The target is a cyclophilin-like domain-containing protein, or possibly one domain of it: MAAEIYLECDGKEYSVSLNDSQEAKEFLKQLPQELKFEDYGAFERIAYLTKKLAPVGPANGFTPLTGDLTYYAPWGNLAVFIKDFRPSTGLYSLGTLSPEALKSIKESGSRKIRFYSKD

The starting binder is a nanobody, numbered sequentially along its chain: EVQLVESGGGLVQPGGSLTLSCAASGFTVSSYDMAWYRQAPGKKRELVAGIRYSGYTIYDDSVKGRFTISRDNAKNSVYLQMNSLRAEDTAVYYCARVEPYDADGTYNVWGQGTLVTVSS

Co-folded model of the target and the binder:
């Protein structure tokens, strides 16, 4: 079952749809969590999890799209894609952000994003 | 043109230390993610330590507290300080310029490797 969680950025709350993946379930278990995102290249914002997601599903190829919330297993970081990216390996989709959430993240000066569930 | 040349491998006793060096040419190390990998006989090449172009570092759990990755931008070089070496650290160590989100390493730039042997 997909889960709905929330993120707060600069005092505004947005819902986030997590998928049913094993890695999304592990991410959910770590909430609440506040993370500071940084620029990484031209395509994404990244933050490092305090604890790696484990277990994760089978390693598969994945082509990121704008608004994807992802996890890159080899380096232990979340990546939020602000532009479409090329086919990638070691990258796992966790869910998607709304255009409004993405805009808030792109414009945030603090770069602090708090993820939480309401359960 | 683009090259990575490792050095500093050798034979060392358990508990000893080595410093591996990776001299880069054809690109600026500070503009890329860089990493050290190792491959022991019969095993897959595995990530040991990485440094993002931002300076953020990561380590495999088996080497945390014992190994330190660093870079010297003036010398265009990356280093791996290895302390408290154990027999299980025996491997060929590779420097890599890392292609992001390419866990297979297909698009990495790889050095030739330097052998580290930890034995009595």
């Amino acid at each position: 079952m997909a889960a709905e969680i929330y993120l707060e950025c600069d005092g505004k709350e947005y819902s986030v749809s997590l998928n049913d993946s094993q890695e999304a379930k592990e991410f959910l278990k770590q909430l609440p969590q506040e993370l500071k995102f940084e620029d990484y290249g031209a395509f994404e914002r990244i933050a490092y999890l305090t604890k790696k997601l484990a277990p994760v599903g089978p390693a598969n190829g994945f082509t990121p799209l704008t608004g994807d919330l992802t996890y890159y297993a080899p380096w232990g970081n979340l990546a939020v894609f602000i532009k479409d990216f090329r086919p990638s390996t070691g990258l796992y989709s966790l869910g998607t952000l709304s255009p409004e959430a993405l805009k808030s993240i792109k414009e945030s000066g603090s770069r602090k994003i708090r993820f939480y569930s309401k359960d | 043109e683009v090259q990575l040349v490792e050095s500093g491998g050798g034979l060392v006793q358990p508990g000893g230390s080595l410093t591996l060096s990776c001299a880069a040419s054809g690109f600026t190390v500070s503009s890329y993610d860089m990493a050290w990998y190792r491959q022991a006989p019969g095993k897959k090449r595995e990530l040991v330590a990485g440094i993002r172009y931002s300076g953020y570092t990561i380590y495999d759990d088996s080497v945390k507290g014992r190994f330190t990755i660093s870079r010297d931008n003036a010398k265009n070089s990356v280093y791996l300080q290895m302390n408290s070496l154990r027999a299980e650290d025996t491997a060929v160590y590779y420097c890599a310029r890392v292609e992001p989100y390419d866990a297979d390493g297909t698009y990495n730039v790889w050095g030739q490797g330097t052998l580290v042997t930890v034995s009595s």

All structures and effects described here are computed predictions, not measurements.

Problem: How would R52F in the binder's CDR2 change the interaction with the target?

Solution: It likely wouldn't change its predicted strength, so the starting design remains the running best. R52 hydrogen-bonds to target Y40, Y48 and N77. Phenylalanine gives up those bonds but rests against target I46, Y48, W75 and N77, while binder S54 gains a hydrogen bond to target Y48. These gains may offset the loss.

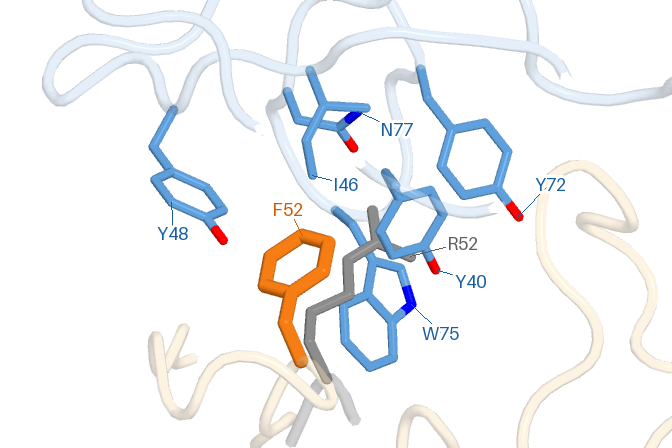
R52F is shown with the old side chain in gray, the new one in orange and target residues, including Y40, Y48 and W75, in blue. Throughout, dashed lines are the polar contacts of just the one model drawn; some don't hold up in repeat predictions, and the text doesn't count them.

Problem: Is Y101K+D102P+A103Q in CDR3 harmful or helpful?

Solution: Very harmful, the prediction suggests, and the binder cannot be placed reliably. The original stretch hydrogen-bonds to target E44, Y72 and T89. Losing the aromatic ring or constraining the backbone with proline could each disturb it.

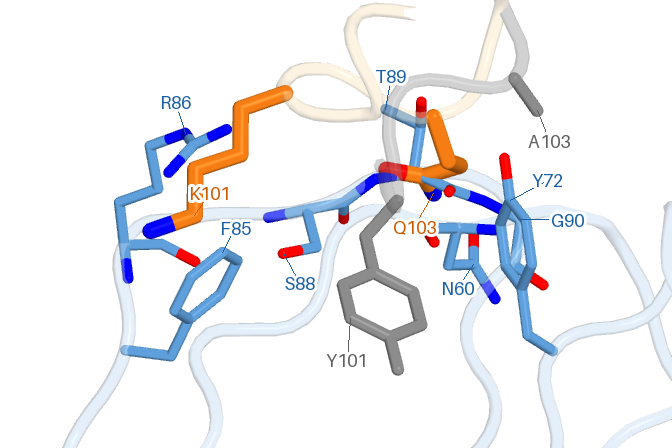
Y101K+A103Q is laid onto the earlier pose, near target Y72, F85 and T89.

Problem: Does D102Q in CDR3 make the association less stable?

Solution: No, modelled stability is about the same, and the replacement is not kept. A backbone hydrogen bond to target Y72 gives way to bonds with target P87 and T89, while binder A103 loses its backbone pairing with T89. The trade seems even.

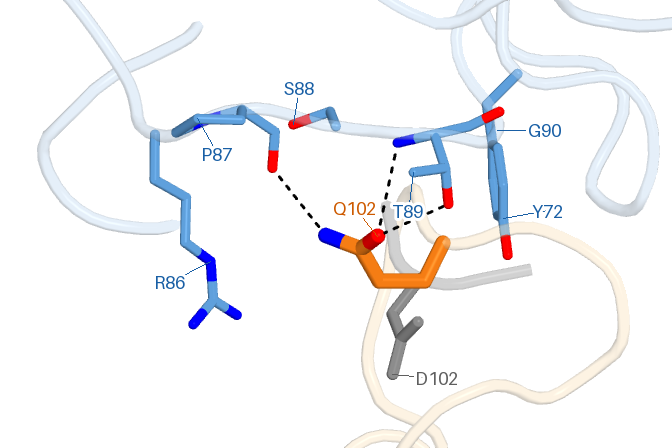
D102Q is shown with target Y72, P87 and T89.

Problem: What does Y101S in CDR3 do to binding?

Solution: It greatly weakens predicted binding. Tyrosine nestles among target Y72, F81, F85 and L91 and hydrogen-bonds to E44. Serine keeps the bond to E44 and touches Y72, but loses the other hydrophobic contacts, and the binder shifts. This pocket appears to need the ring's bulk.

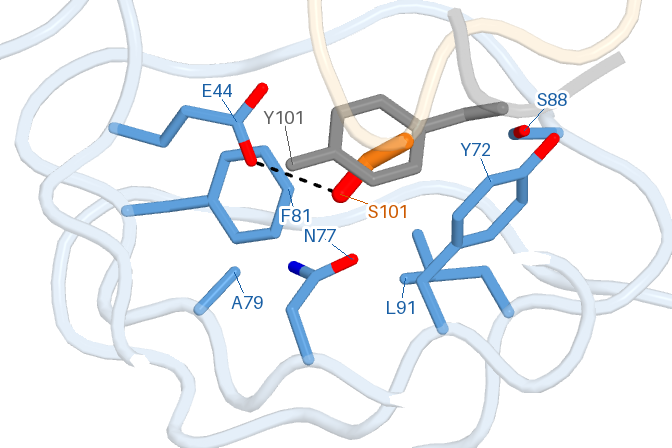
Y101S is shown with target E44, Y72, F81 and L91.

Problem: What does R52A+V98D+A103D, spanning CDR2 and CDR3, do to affinity?

Solution: It sharply reduces computed affinity. A52 only grazes target Y48 and W75, and the arginine's hydrogen bonds vanish. Binder D98 gains a hydrogen bond to target W75, and D103 lies against target P74, T89 and G90. Shortening residue 52 is a plausible cause, though it is not tested alone.

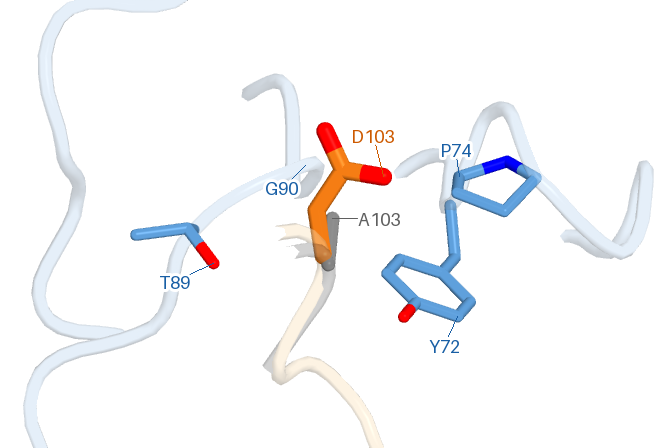
A103D is shown with target P74, T89 and G90.

Problem: What is the expected effect of D33Q+Y53R+A103D, one replacement in each CDR?

Solution: It is expected to diminish binding greatly, and no dependable arrangement emerges. Binder D33 and Y53 both normally lean on target Y40, with D33 also hydrogen-bonding to it. Longer side chains may fit poorly there, but A103D could contribute too.

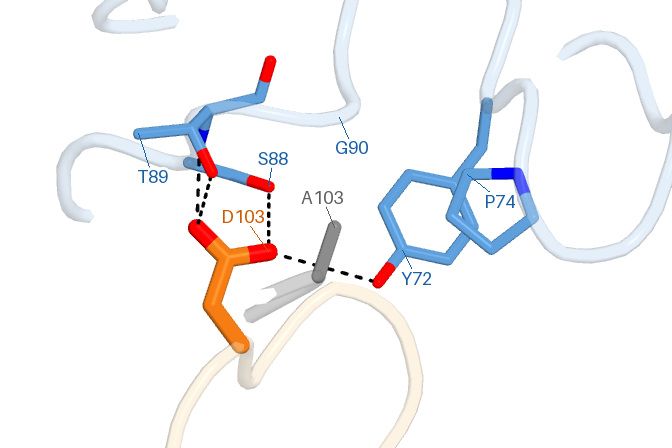
A103D is shown with target Y72, P74 and T89.

Problem: How would P100F in CDR3 change the interaction?

Solution: It would weaken it severely in the prediction, leaving the binder's position uncertain. P100 sits against target Y40, immediately before binder Y101. Compact, rigid proline may shape the loop for the pocket in a way that bulky phenylalanine cannot.

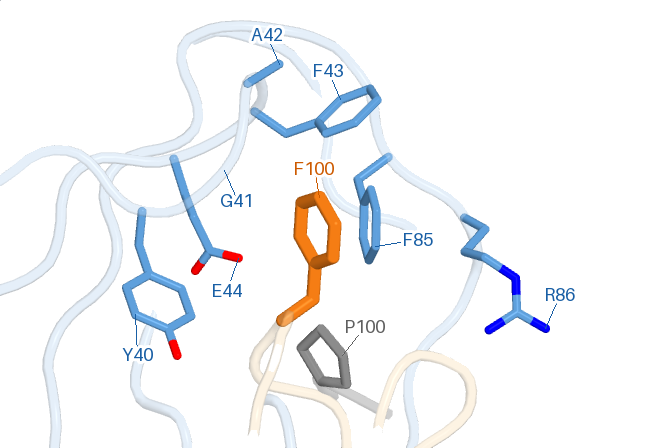
P100F is shown with target Y40, E44, F85 and R86.

Problem: Is G50A+R52K+A103T, in CDR2 and CDR3, harmful or helpful?

Solution: Strongly harmful to predicted binding, with no trustworthy placement. Binder G50 only brushes target W75. Lysine keeps the charge of R52 but lacks its flat, hydrogen-bonding guanidinium group, and threonine adds branching where the binder backbone meets target T89. Their effects cannot be separated.

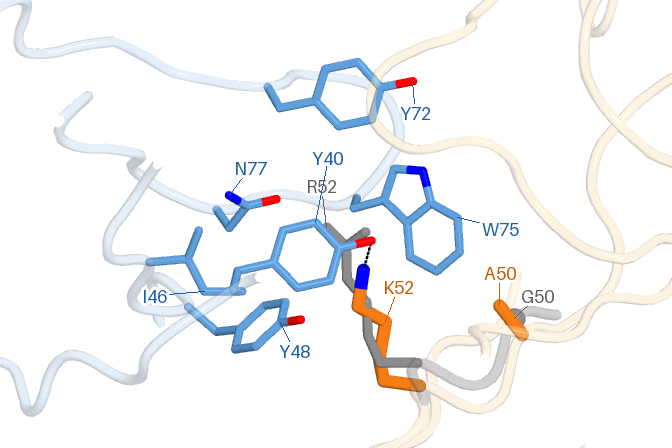
G50A+R52K is shown with target Y40, Y48, W75 and N77.

Problem: Does D33F+P100T+D104G, in CDR1 and CDR3, make the association less stable?

Solution: Yes, the modelled association becomes far less stable, and its geometry is unresolved. Binder D33 and P100 both contact target Y40, whereas D104 hardly reaches target T89. Phenylalanine cannot reproduce the aspartate's hydrogen bond and threonine loosens the backbone, so disruption around Y40 is a reasonable guess.

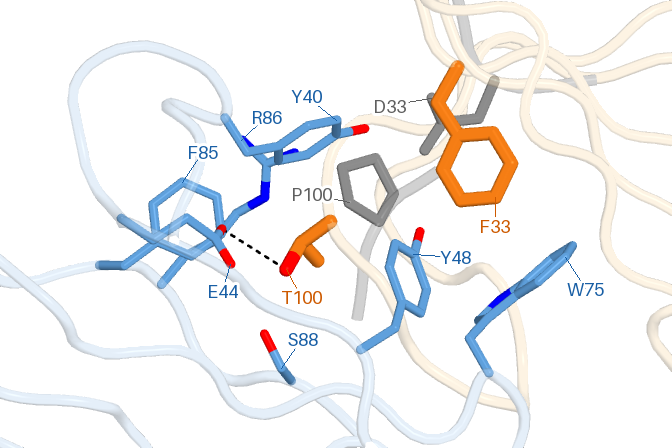
D33F+P100T is shown with target Y40, W75 and R86.

Problem: What does Y107G in CDR3 do to binding?

Solution: It strengthens predicted binding, and this design becomes the running best. Neither residue makes lasting contact with the target. Elsewhere, binder Y101 gains a backbone hydrogen bond to target Y72 and loses contact with F81, while binder Y53 loses its bond to target G41. Glycine may let the loop settle differently, but the contacts do not explain the gain.

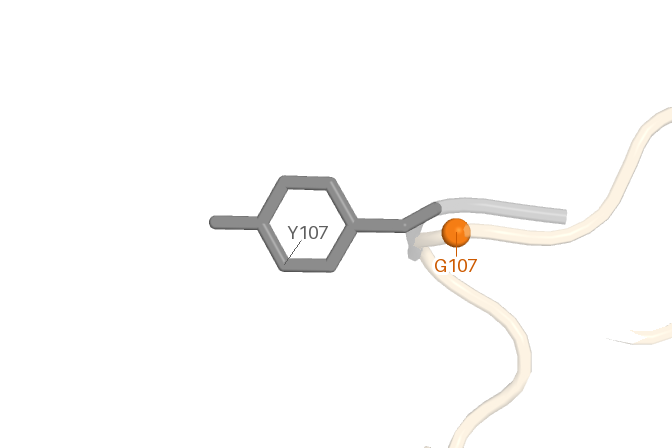
Y107G is shown with no target residue near enough to draw.

Problem: What does Y101F do to affinity?

Solution: It reduces computed affinity. The ring still sits among target Y72, F85 and L91, and the backbone still pairs with target T89, but without the hydroxyl the hydrogen bond to target E44 disappears. Together with Y101S, this suggests that the pocket wants both a ring and a polar tip.

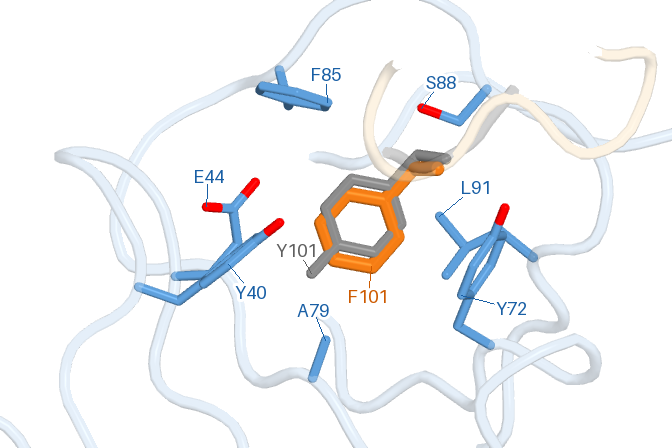
Y101F is shown with target E44, Y72, F85 and L91.

Problem: What is the expected effect of S30G+Y53P+D102I, spread across the CDRs?

Solution: It is expected to enhance binding, and all three join the running best. Binder position 30 makes no stable contact, and P53 only skims target Y40. I102 trades a backbone hydrogen bond to target Y72 for close contact with target R86 and S88. Its hydrocarbon may suit the arginine's aliphatic stem, although no design isolates this replacement.

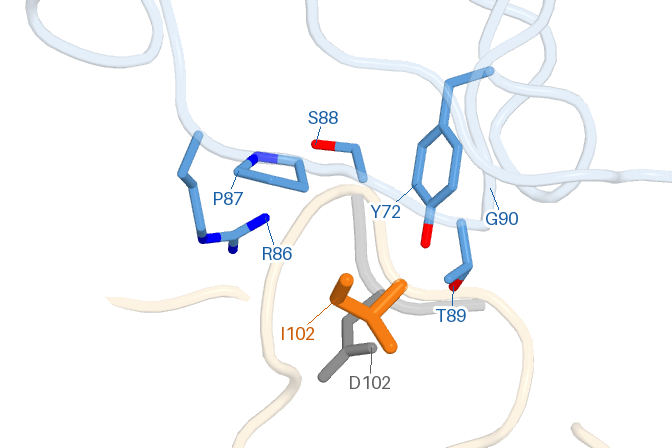
D102I is shown with target Y72, R86 and S88.

Problem: How would E99R+Y101S+I102V in CDR3 change the interaction?

Solution: It would greatly weaken the modelled interaction, leaving no credible placement. Binder E99 forms a salt bridge with target R86, so arginine would bring like charges together. Y101S, already damaging alone, removes the pocket-filling ring, and valine shortens another side chain that meets R86.

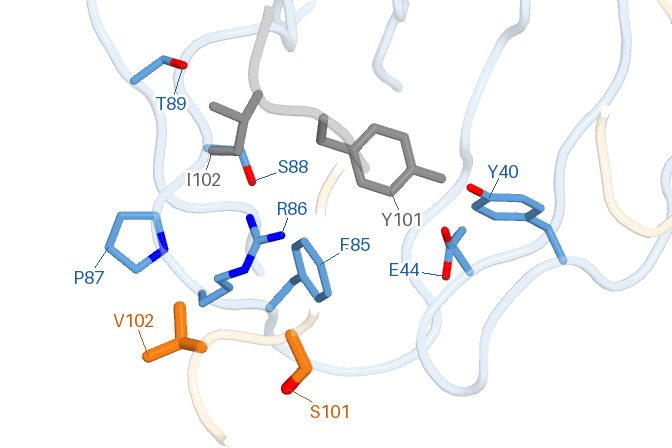
Y101S+I102V is laid onto the earlier pose, near target E44, F85 and R86.

Problem: Is S31L+Y32H+V98D, in CDR1 and CDR3, harmful or helpful?

Solution: Helpful, according to the prediction, and this design becomes the running best. None of these positions touches the target consistently just before or after the change. Binder A103 newly rests against target T89, which hints at an indirect adjustment of the loops, but the cause is unclear.

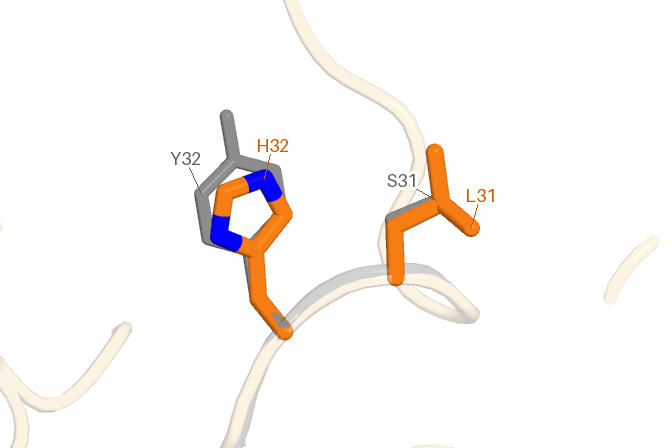
S31L+Y32H is shown with no target residue close enough to include.

Problem: Does Y56F+I58L+I102V, in CDR2 and CDR3, make the association less stable?

Solution: Yes, predicted stability falls steeply, although each replacement is conservative. F56 still lies against target Y48 and W75, and L58 against W75. The clearest difference is at V102, which loses the isoleucine's contacts with target R86 and S88 and makes a backbone hydrogen bond to target Y72 instead. That may matter, as may subtler changes of fit in CDR2.

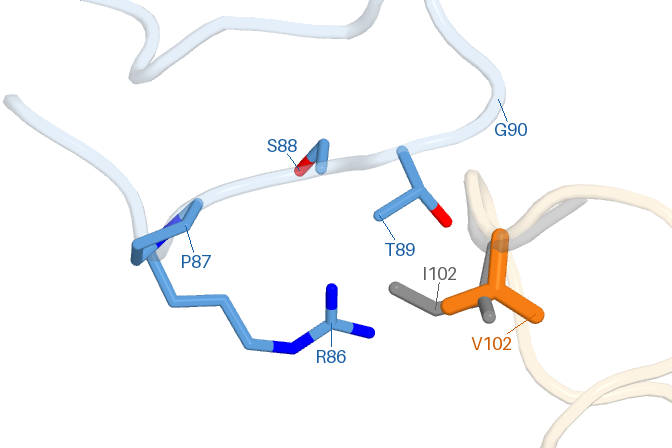
I102V is shown with target R86, S88 and T89.

Problem: What does P53Y+I102D+G107N do to binding?

Solution: It greatly weakens predicted binding. Binder Y53 and D102 recover their original hydrogen bonds to target G41 and Y72, while N107 stays out of contact. However, the isoleucine's contacts with target R86 and S88 disappear, as does the backbone pairing of binder Y101 with target G90. The fit of CDR3 may count for more than the restored bonds.

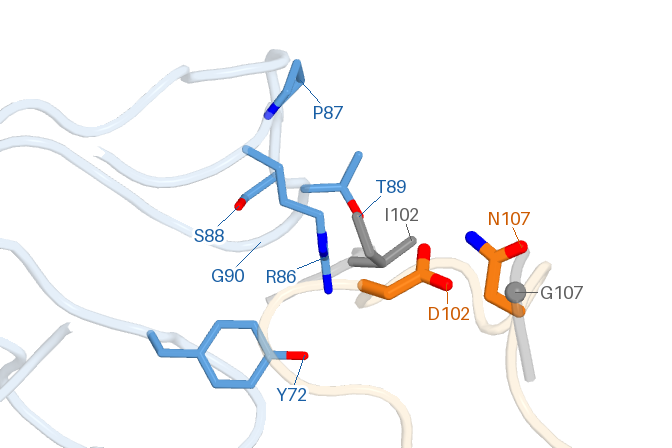
I102D+G107N is shown with target Y72, R86 and S88.

Problem: What does Y56R in CDR2 do to affinity?

Solution: It leaves computed affinity about the same, and the running best keeps tyrosine. Arginine lies against the same target residues, Y48 and W75. Its long stem and flat end can probably stand in for a ring on this aromatic surface.

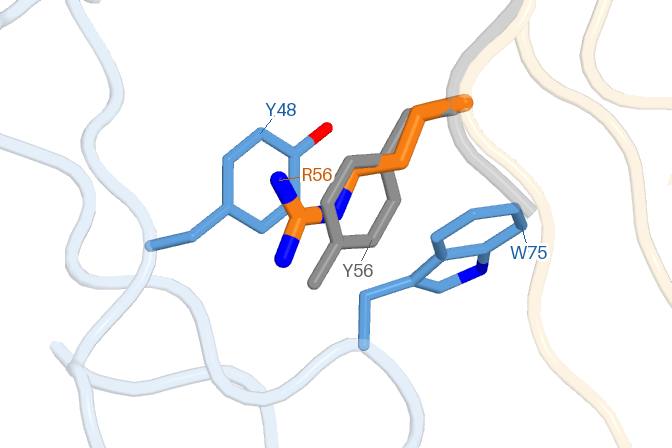
Y56R is shown with target Y48 and W75.

Problem: What is the expected effect of R52A+I102D+A103E?

Solution: It is expected to diminish binding greatly. A52 loses the hydrogen bonds to target Y48 and N77, and D102 gives up contact with target R86 and S88. E103 adds contact with target P74 and G90, apparently without making up the difference. The individual contributions remain uncertain.

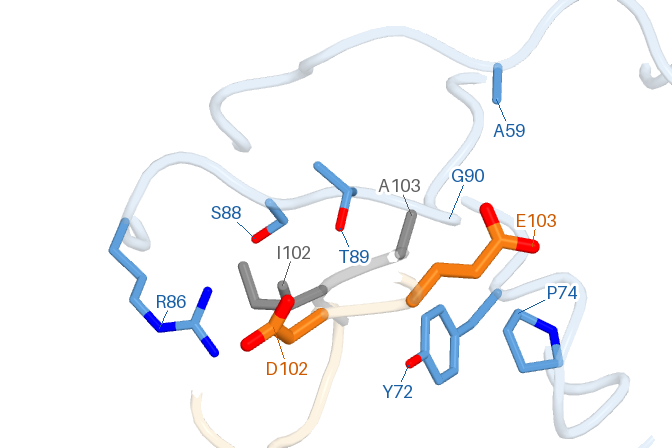
I102D+A103E is shown with target P74, R86, S88 and T89.

The overall best design carries S30G+S31L+Y32H+Y53P+V98D+D102I+Y107G, has a confidently modelled interface and is predicted to bind far better than the start: EVQLVESGGGLVQPGGSLTLSCAASGFTVGLHDMAWYRQAPGKKRELVAGIRPSGYTIYDDSVKGRFTISRDNAKNSVYLQMNSLRAEDTAVYYCARDEPYIADGTGNVWGQGTLVTVSS

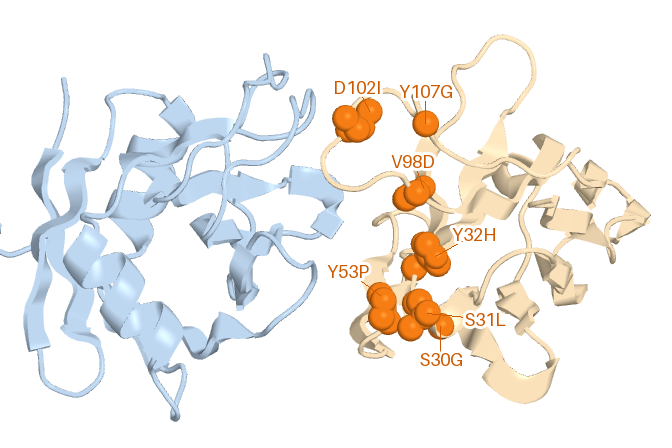
The final complex is shown with the target in pale blue, the binder in pale orange and the side chains that differ from the start as orange spheres.

Against this target, the predictions favor a binder anchored by Y101, with its ring among target Y40, Y72, F85 and L91, its hydroxyl bonded to target E44 and its backbone paired with target T89 and G90. They also favor proline at binder position 100. On the less direct evidence of combined replacements, they favor acidic E99 opposite target R86, isoleucine at 102 and a small residue at 103.

Target Y40, Y48 and W75 form an aromatic surface, met by binder D33, R52, Y56 and I58. Large, flat-ended side chains seem to suit positions 52 and 56, where arginine and an aromatic ring do about equally well, while D33 and I58 are safest left alone. Residues outside the contact surface matter too, with glycine favored over tyrosine at binder position 107.

The predictions argue against removing the ring or hydroxyl of binder Y101 and against phenylalanine at 100. More tentatively, they disfavor alanine at 52, a reversed charge at 99, and valine or aspartate in place of I102.